Engineer: The binder covers a surface of bacterial quinol monooxygenase made up of a helical stretch, a short loop and the adjoining strand. The target sequence is: MSDSKLYVIARVIASIDRIEETRELMVSLLEPTRRENGCIRYDLFQNRENPAEFTFIEEWQDQASLDAHLASPHIRDAIAKLPSLFVSGPVITLYDPVS

The starting nanobody, numbered sequentially along its chain, is: EVKLVESGGGLVQPGGSLRLSCAASGSSYIALRMGWYRQTPGKQRDLVADITTSGITYYGDSVKGRFTISRDNTKNTVYLQMNSLKPEDTAVYYCYGLFLRRPLYWGQGTQVTVSS

The predicted pose of the binder on its target:
């Protein structure tokens, strides 16, 4: 059971003056992440009513895959840029499917 | 709310050592990663070292072999032992924490200066 799939939602709020730069950075994470072992789903959404808010909807094979993702060069490089781009986030929450 | 309380740092001679600590205070929370980035004026922050909840570590290329990161989960605290310090290590060192259900947190920054 500890090796169960992980369902993840990660949410960020960009500074209003950095929305486009944030979008470009978030989009740049998609291909490298989707190529990682254990990445089942990695999709990016922008809130229709608040364009500064971006949400990743993710699915990972197991905890080890998520840990490796968070340690990856592309995520570490993104974290380095967060102080200049975000008002808040990322906020990472794990979910269980209800169906 | 999580608060990162940093200590350590200061002025040291080349070849010397310093130890940084960073404690996450607050109620129970799950820490996915904690560690340090550093920044020199006019540049982006660069990863120094971080460590996962289970103790998996990563080091930036320029500090590997000289710096050691460790973690005490009972105190929700990480430590960075910095040995064989060089002038190139001079920077502001920012603790960071990536937690479940909370925003990513940065510390206030700790100045480390390596100068003769």
């Amino acid at each position: 059971m500890s090796d169960s799939k992980l369902y993840v939602i990660a949410r960020v709020i960009a500074s209003i003056d950095r929305i486009e730069e944030t979008r470009e950075l978030m989009v740049s994470l998609l291909e490298p992440t989707r190529r990682e072992n254990g990445c089942i789903r990695y999709d990016l959404f922008q809130n229709r009513e608040n364009p500064a808010e971006f949400t990743f909807i993710e699915e990972w094979q197991d905890q080890a895959s998520l840990d490796a993702h968070l340690a990856s060069p592309h995520i570490r490089d993104a974290i380095a840029k967060l102080p200049s781009l975000f008002v808040s986030g990322p906020v990472i929450t794990l979910y269980d499917p209800v169906s | 709310e999580v608060k990162l309380v940093e200590s350590g740092g200061g002025l040291v001679q080349p070849g010397g050592s310093l130890r940084l600590s960073c404690a996450a205070s607050g109620s129970s929370y799950i820490a996915l990663r904690m560690g340090w980035y550093r920044q020199t004026p006019g540049k982006q922050r660069d990863l120094v070292a971080d460590i996962t909840t289970s103790g998996i570590t990563y080091y930036g290329d320029s500090v590997k072999g000289r710096f050691t990161i460790s973690r005490d989960n009972t105190k929700n605290t990480v430590y960075l032992q910095m040995n064989s310090l060089k002038p190139e290590d001079t920077a502001v060192y920012y603790c960071y924490g990536l937690f479940l259900r909370r925003p990513l947190y940065w510390g206030q920054g700790t100045q480390v200066t390596v100068s003769s």

How do they meet?

Analyst: The binder's framework lies against the target's helical residues R76, I79, A80, K81 and P83. CDR1 touches target L70, A71 and I92, while CDR3 follows P90 through L94, making backbone hydrogen bonds. All structures and binding effects here are computed predictions, with nothing measured.

Engineer: What happens with Y58→I in CDR2 and L104→Y in CDR3?

Analyst: The calculation disfavors this mutant. Binder Y58 only grazes target R76, while L104 rests against target I79 and P90 and hydrogen-bonds to the P90 backbone. The mutant has no reliable pose, so the cause is unclear.

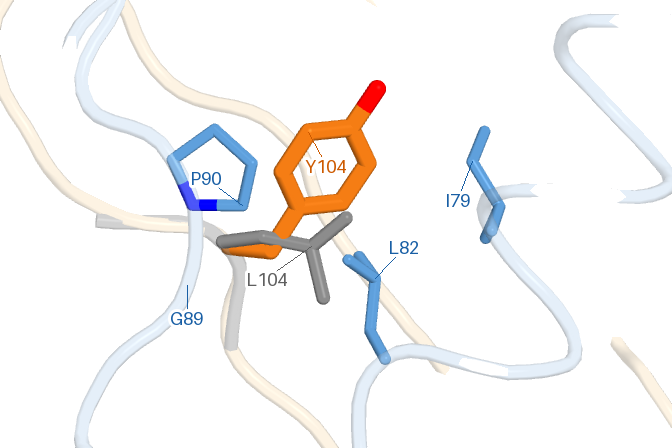
L104→Y beside target I79, L82 and P90, with the old side chain gray, the new one orange and target residues blue. These views use one predicted model apiece and draw its polar contacts as dashes; some don't hold up in repeat predictions, and the text doesn't count them.

Engineer: And L100→P with R102→K, both in CDR3?

Analyst: This pair is also disfavored. In the parent sequence, L100 contacts target I92 and L94, and R102 skims P90 through I92. Proline shortens the side chain and restricts the backbone, but the mutant's placement is too uncertain to blame either replacement.

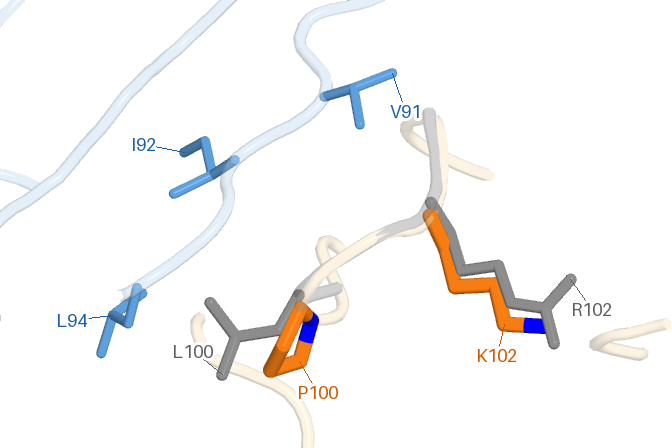
R102→K and L100→P near target V91, I92 and L94.

Engineer: Suppose R102→K comes with L104→G.

Analyst: That is favored and becomes the parent sequence. K102 remains peripheral. G104 gives up leucine's packing but keeps the backbone bond to target P90. Elsewhere, binder D50 gains a salt bridge to target R76, while binder R33 leaves A71 and sits near R76's like charge. A small shift in fit may underlie the improvement.

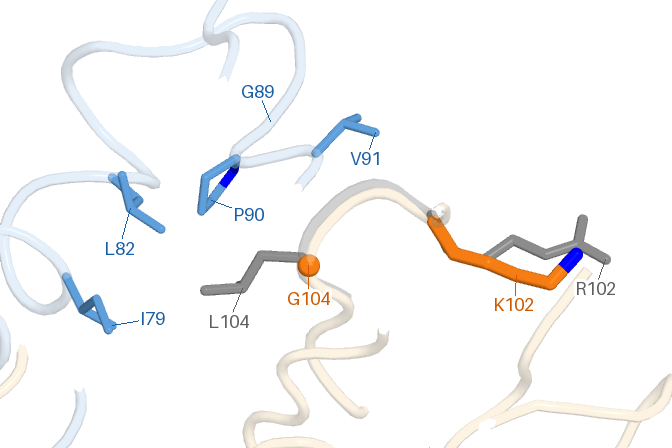
L104→G and R102→K near target I79, P90 and V91.

Engineer: What about R33→S in CDR1, with I56→V and Y58→G in CDR2?

Analyst: The calculation is indifferent, so the parent sequence stays. S33 removes the positive charge near target R76 but loses contact with L70. G58 gives up most of tyrosine's contact with R76, and position 56 trades a light touch on target D67 and A68 for one on A71. Relieved repulsion and lost packing may cancel.

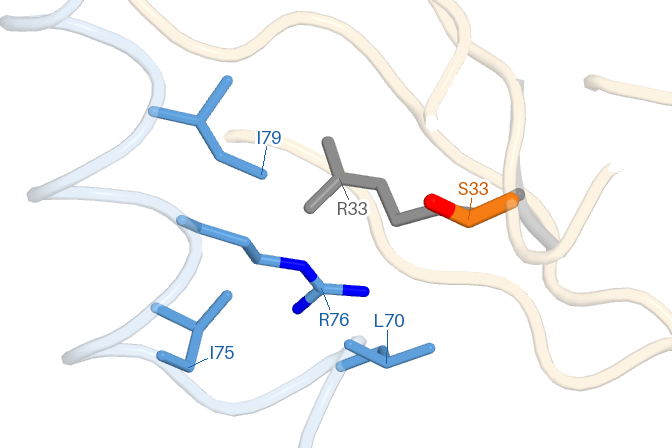
R33→S near target L70, R76 and I79.

Engineer: How do F99→M, L100→F and G104→W fare in CDR3?

Analyst: They are strongly disfavored. Originally F99 brushes target I92, L100 leans on L94, and G104 bonds to the P90 backbone. Two larger side chains might disturb the loop's fit, though no dependable pose emerges to show it.

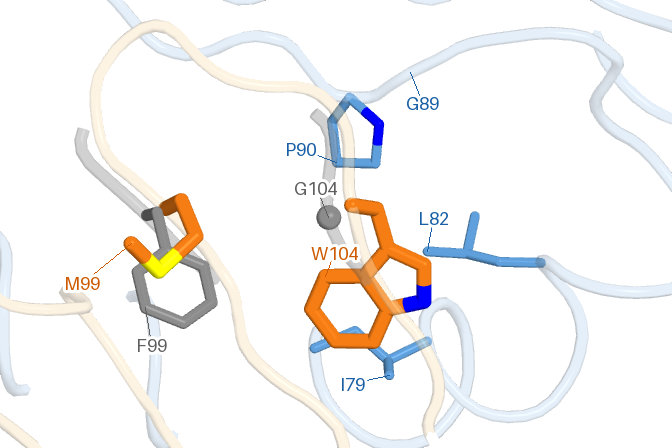
G104→W and F99→M, with target I79, L82 and P90.

Engineer: Take Y96→F, at the base of CDR3, with L100→P.

Analyst: The calculation goes heavily against this mutant. Binder Y96 lies against target I79 and L82, and L100 against L94. Phenylalanine keeps the ring while proline alters the loop, but without a trustworthy model their effects cannot be separated.

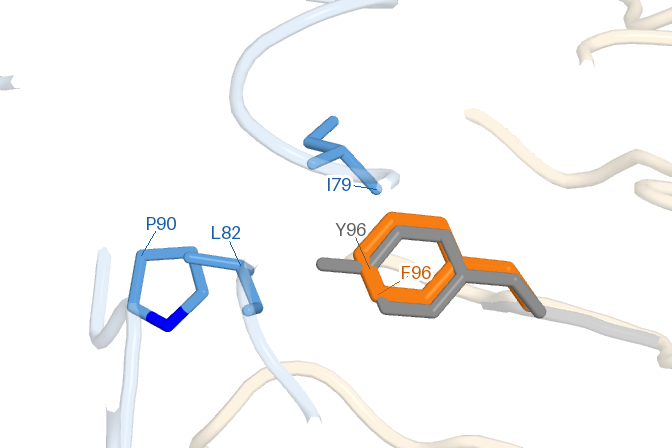
Y96→F beside target I79, L82 and P90.

Engineer: What does F99→L with L100→Y do?

Analyst: It is strongly disfavored, and its orientation is unresolved. Position 99 starts with only marginal contact with target I92. Position 100 sits against L94, where a bulky, partly polar tyrosine may fit less well than leucine.

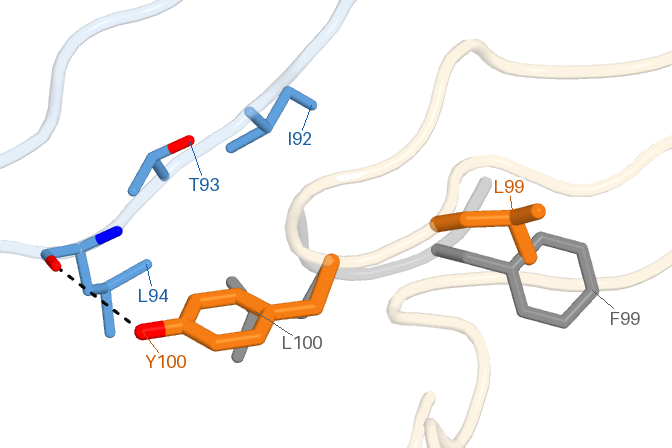
L100→Y and F99→L near target I92, T93 and L94.

Engineer: In CDR2, what about D50→W and T52→R?

Analyst: These are disfavored by a wide margin. Tryptophan cannot reproduce D50's salt bridge to target R76, and arginine adds bulk and positive charge where T52 skims target D67 and A71. Either could hurt, but no credible pose is available to check.

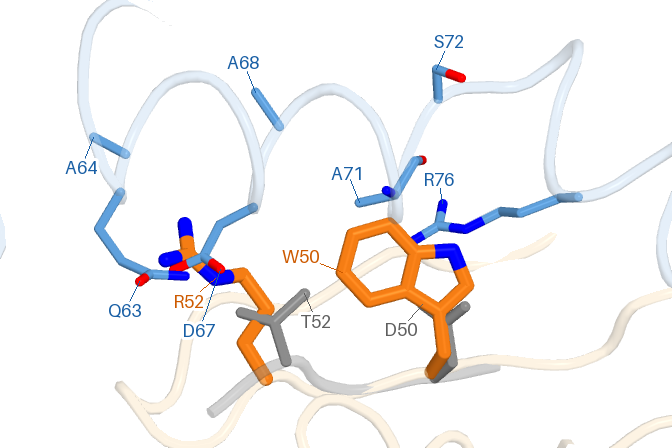
T52→R and D50→W laid onto the earlier design's pose, near target D67, A71 and R76.

Engineer: And L32→P in CDR1 with Y96→W?

Analyst: The calculation strongly disfavors them. Binder L32 makes nonpolar contacts with target L70 and I92, and Y96 with I79 and L82. Proline could distort CDR1 or tryptophan could crowd its site, though the mutant's contacts remain undetermined.

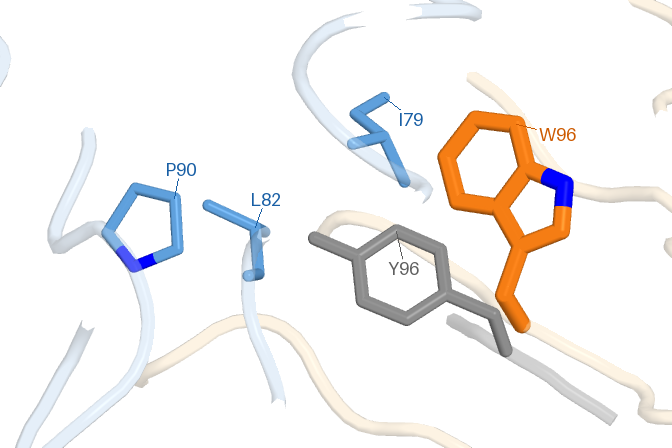
Y96→W beside target I79, L82 and P90.

Engineer: Consider R33→Y, T53→G in CDR2, and Y96→F.

Analyst: This mutant is favored, and all three replacements carry forward. Position 33 exchanges contact with target L70 and a charge near R76 for a neutral ring against I79. F96 still meets I79 and L82, and position 53 has no lasting contact before or after. Binder Y37 loses its bond to the R76 backbone, and L98 leaves L70. Packing without repulsion at 33 is a plausible explanation, although it is not isolated.

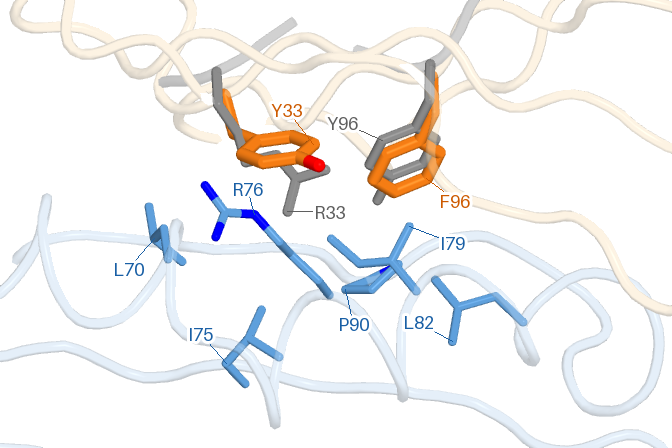
R33→Y and Y96→F near target L70, R76, I79 and L82.

Engineer: What comes of L98→Q and F99→L in CDR3?

Analyst: They are heavily disfavored. Like leucine, Q98 contacts target P90 and I92, and it adds a hydrogen bond to the P90 backbone. L99 loses a faint contact with I92. One new bond may not repay burying a polar amide among nonpolar residues, or F99 may help shape the loop.

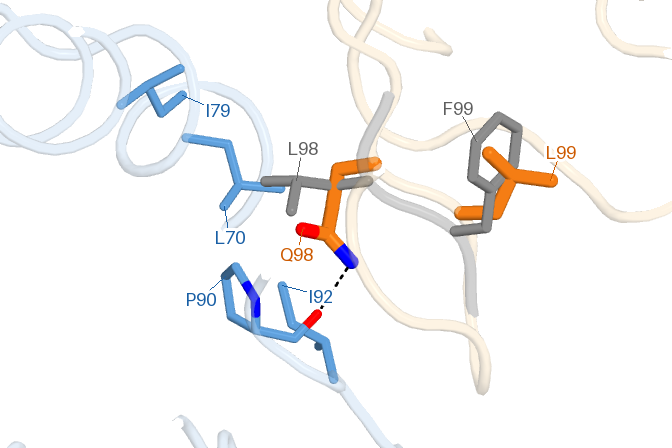
L98→Q and F99→L near target I79, P90 and I92.

Engineer: How about Y33→W with F96→N?

Analyst: The calculation disfavors that sharply. W33 still meets target I79, but N96 loses phenylalanine's contacts with I79 and L82. Binder W106 also leaves I79, although Y37 gains a bond to its backbone. The likely cost is less hydrophobic cover over this patch.

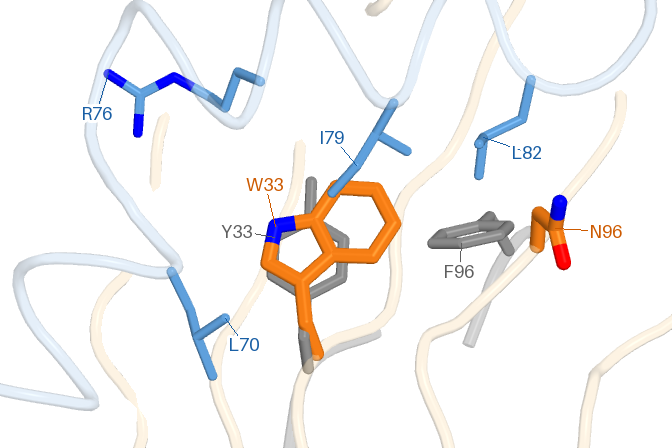
Y33→W and F96→N near target L70, I79 and L82.

Engineer: What of I56→L with Y58→G?

Analyst: This pair is strongly favored and gives the new parent sequence. Binder position 56 goes from no lasting contact to brushing target D67, A68 and A71, while G58 retains only a trace of tyrosine's contact with R76. Such small contacts do not explain so large a gain.

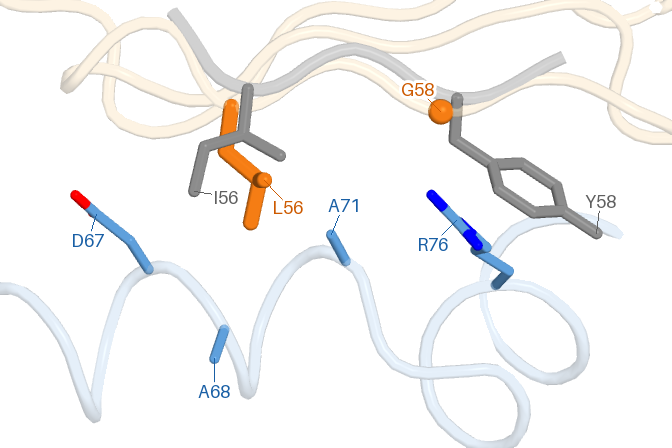
Y58→G and I56→L near target D67, A68, A71 and R76.

Engineer: Back in CDR3, what about L100→P and R101→S?

Analyst: The calculation rates them about level with the parent sequence, which is kept. P100 loses leucine's packing on target T93 and L94 and just reaches I92. S101 keeps the backbone bond to I92 and adds a hydrogen bond to T93, perhaps compensating. Binder G104 loses a backbone bond it has by now formed with target G89.

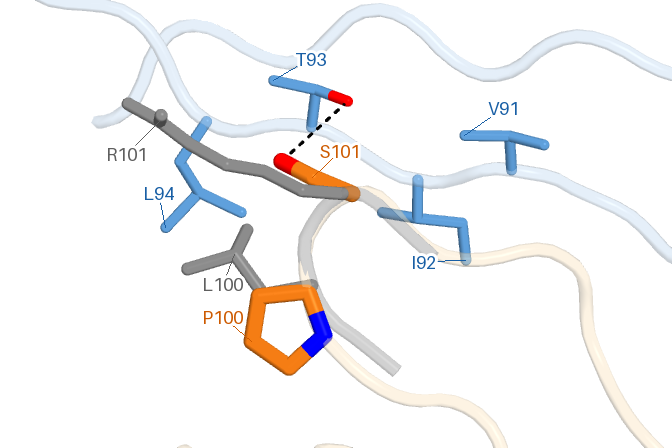
R101→S and L100→P along target V91 through L94.

Engineer: And D50→E, R101→L and G104→Y together?

Analyst: That combination is strongly disfavored. E50 keeps the salt bridge to target R76 and packs against it and A71. L101 keeps the backbone bond to I92 and adds contact with T93. Y104 exchanges glycine's backbone bonds to target G89 and P90 for packing on L82 and G89. The extra contacts bring no net benefit, and the culprit is uncertain.

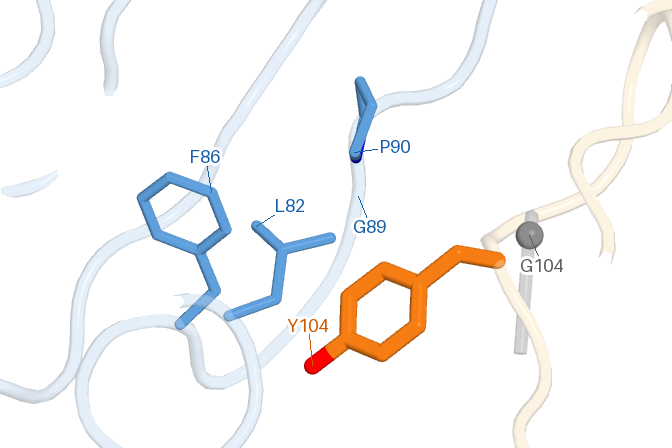
G104→Y beside target L82, F86, G89 and P90.

Engineer: What if S28→I in CDR1 joins L100→P and R101→S?

Analyst: It is neither favored nor disfavored. Position 28 stays off the target with either side chain. P100 again sheds contact with target T93 and L94, S101 bonds to I92 and T93, and G104 loses its G89 bond. Binder S54 gains a backbone hydrogen bond to target D67, but adding I28 makes no evident difference overall.

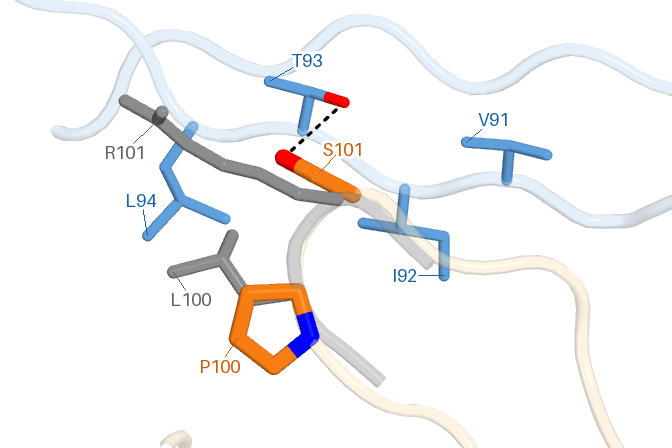
R101→S and L100→P beside target I92, T93 and L94.

Engineer: And just S28→I with R101→S?

Analyst: Again the calculation has no preference. I28 makes no lasting contact, S101 preserves the backbone bond to target I92, and G104 loses its bond to G89. Position 101 seems to work through its main chain, and in this setting leucine and proline at 100 perform alike.

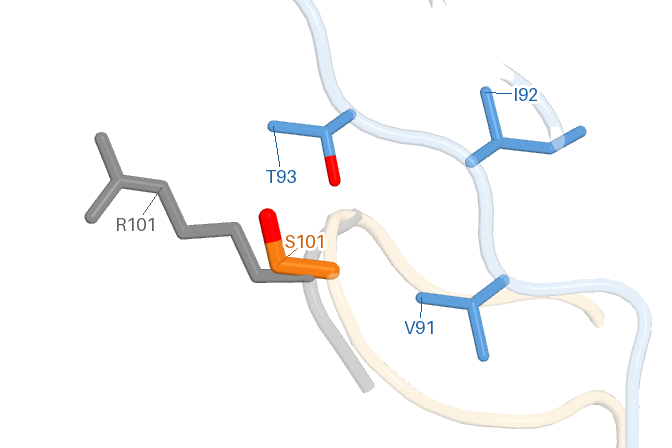
R101→S beside target V91, I92 and T93.

Engineer: How does L56→V with G104→Y compare?

Analyst: It comes out about even, leaving the parent sequence in place. V56 loses leucine's light helical contacts. Y104 gives up the backbone bonds to target G89 and P90, but packs on L82, V87 and G89 and bonds to the V87 backbone. Binder Y33 gains target A71, while L100 loses T93. Tyrosine can thus be accommodated, suggesting that E50 or L101 contributes to the earlier loss.

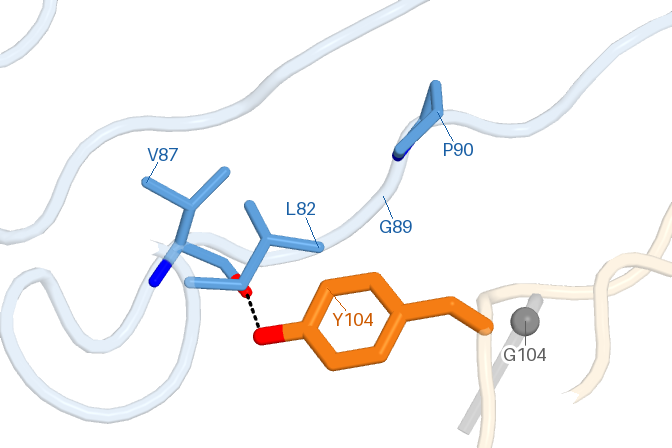
G104→Y beside target L82, V87, G89 and P90.

Engineer: What about D50→S with G104→Q?

Analyst: The calculation strongly disfavors it. S50 loses the salt bridge and hardly reaches target R76. Q104 replaces glycine's two backbone bonds with packing on target L82, G89 and P90 and a bond to the G89 backbone. Binder Y37, T52 and L56 gain contacts with target R76, A71 and D67, respectively. These apparently cannot offset the lost charge pair and backbone pairing.

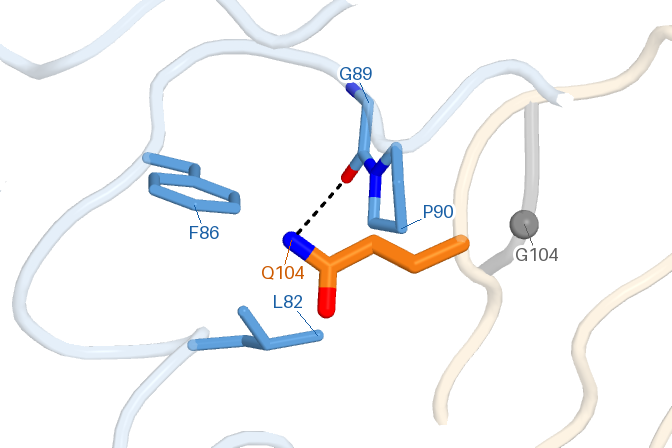
G104→Q beside target L82, F86, G89 and P90.

Engineer: Which design ranks best overall?

Analyst: The one carrying R33→Y, T53→G, I56→L, Y58→G, Y96→F, R102→K and L104→G. It has a confidently modelled interface and is strongly favored over the start. Its sequence is: EVKLVESGGGLVQPGGSLRLSCAASGSSYIALYMGWYRQTPGKQRDLVADITGSGLTGYGDSVKGRFTISRDNTKNTVYLQMNSLKPEDTAVYYCFGLFLRKPGYWGQGTQVTVSS

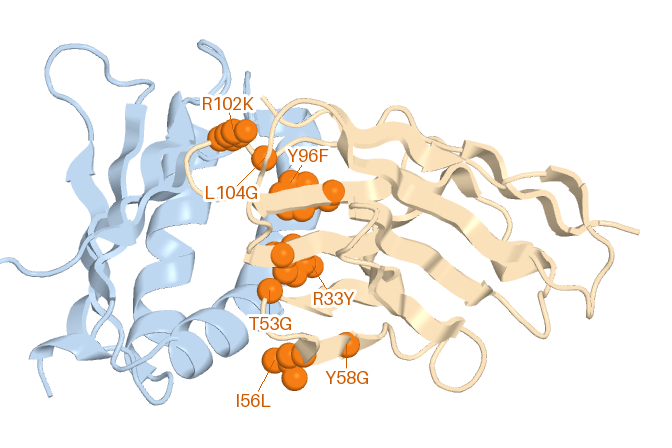
The final complex, with the target pale blue, the binder pale orange and side chains that differ from the start as orange spheres.

Engineer: So what does this target want from a binder?

Analyst: The predictions favor hydrophobic cover around target I79, supplied by binder aromatics Y33, Y37, F96 and W106, and leucines at 32 and 98 against target I92. They favor aspartate at binder 50 opposite target R76, with a neutral residue at 33. CDR3 pairs with the target backbone, through position 101 to I92 and through glycine 104 to G89 and P90, although serine at 101 and tyrosine at 104 can be tolerated. Leucine 56 with glycine 58 is favored for reasons the contacts leave open.

The replacements to avoid are polar residues at 96 or 98, aromatics at 100, proline at 32, and departures from D50 or F99. Each appears only in disfavored mutants, though always alongside other changes, so the individual blame remains an inference.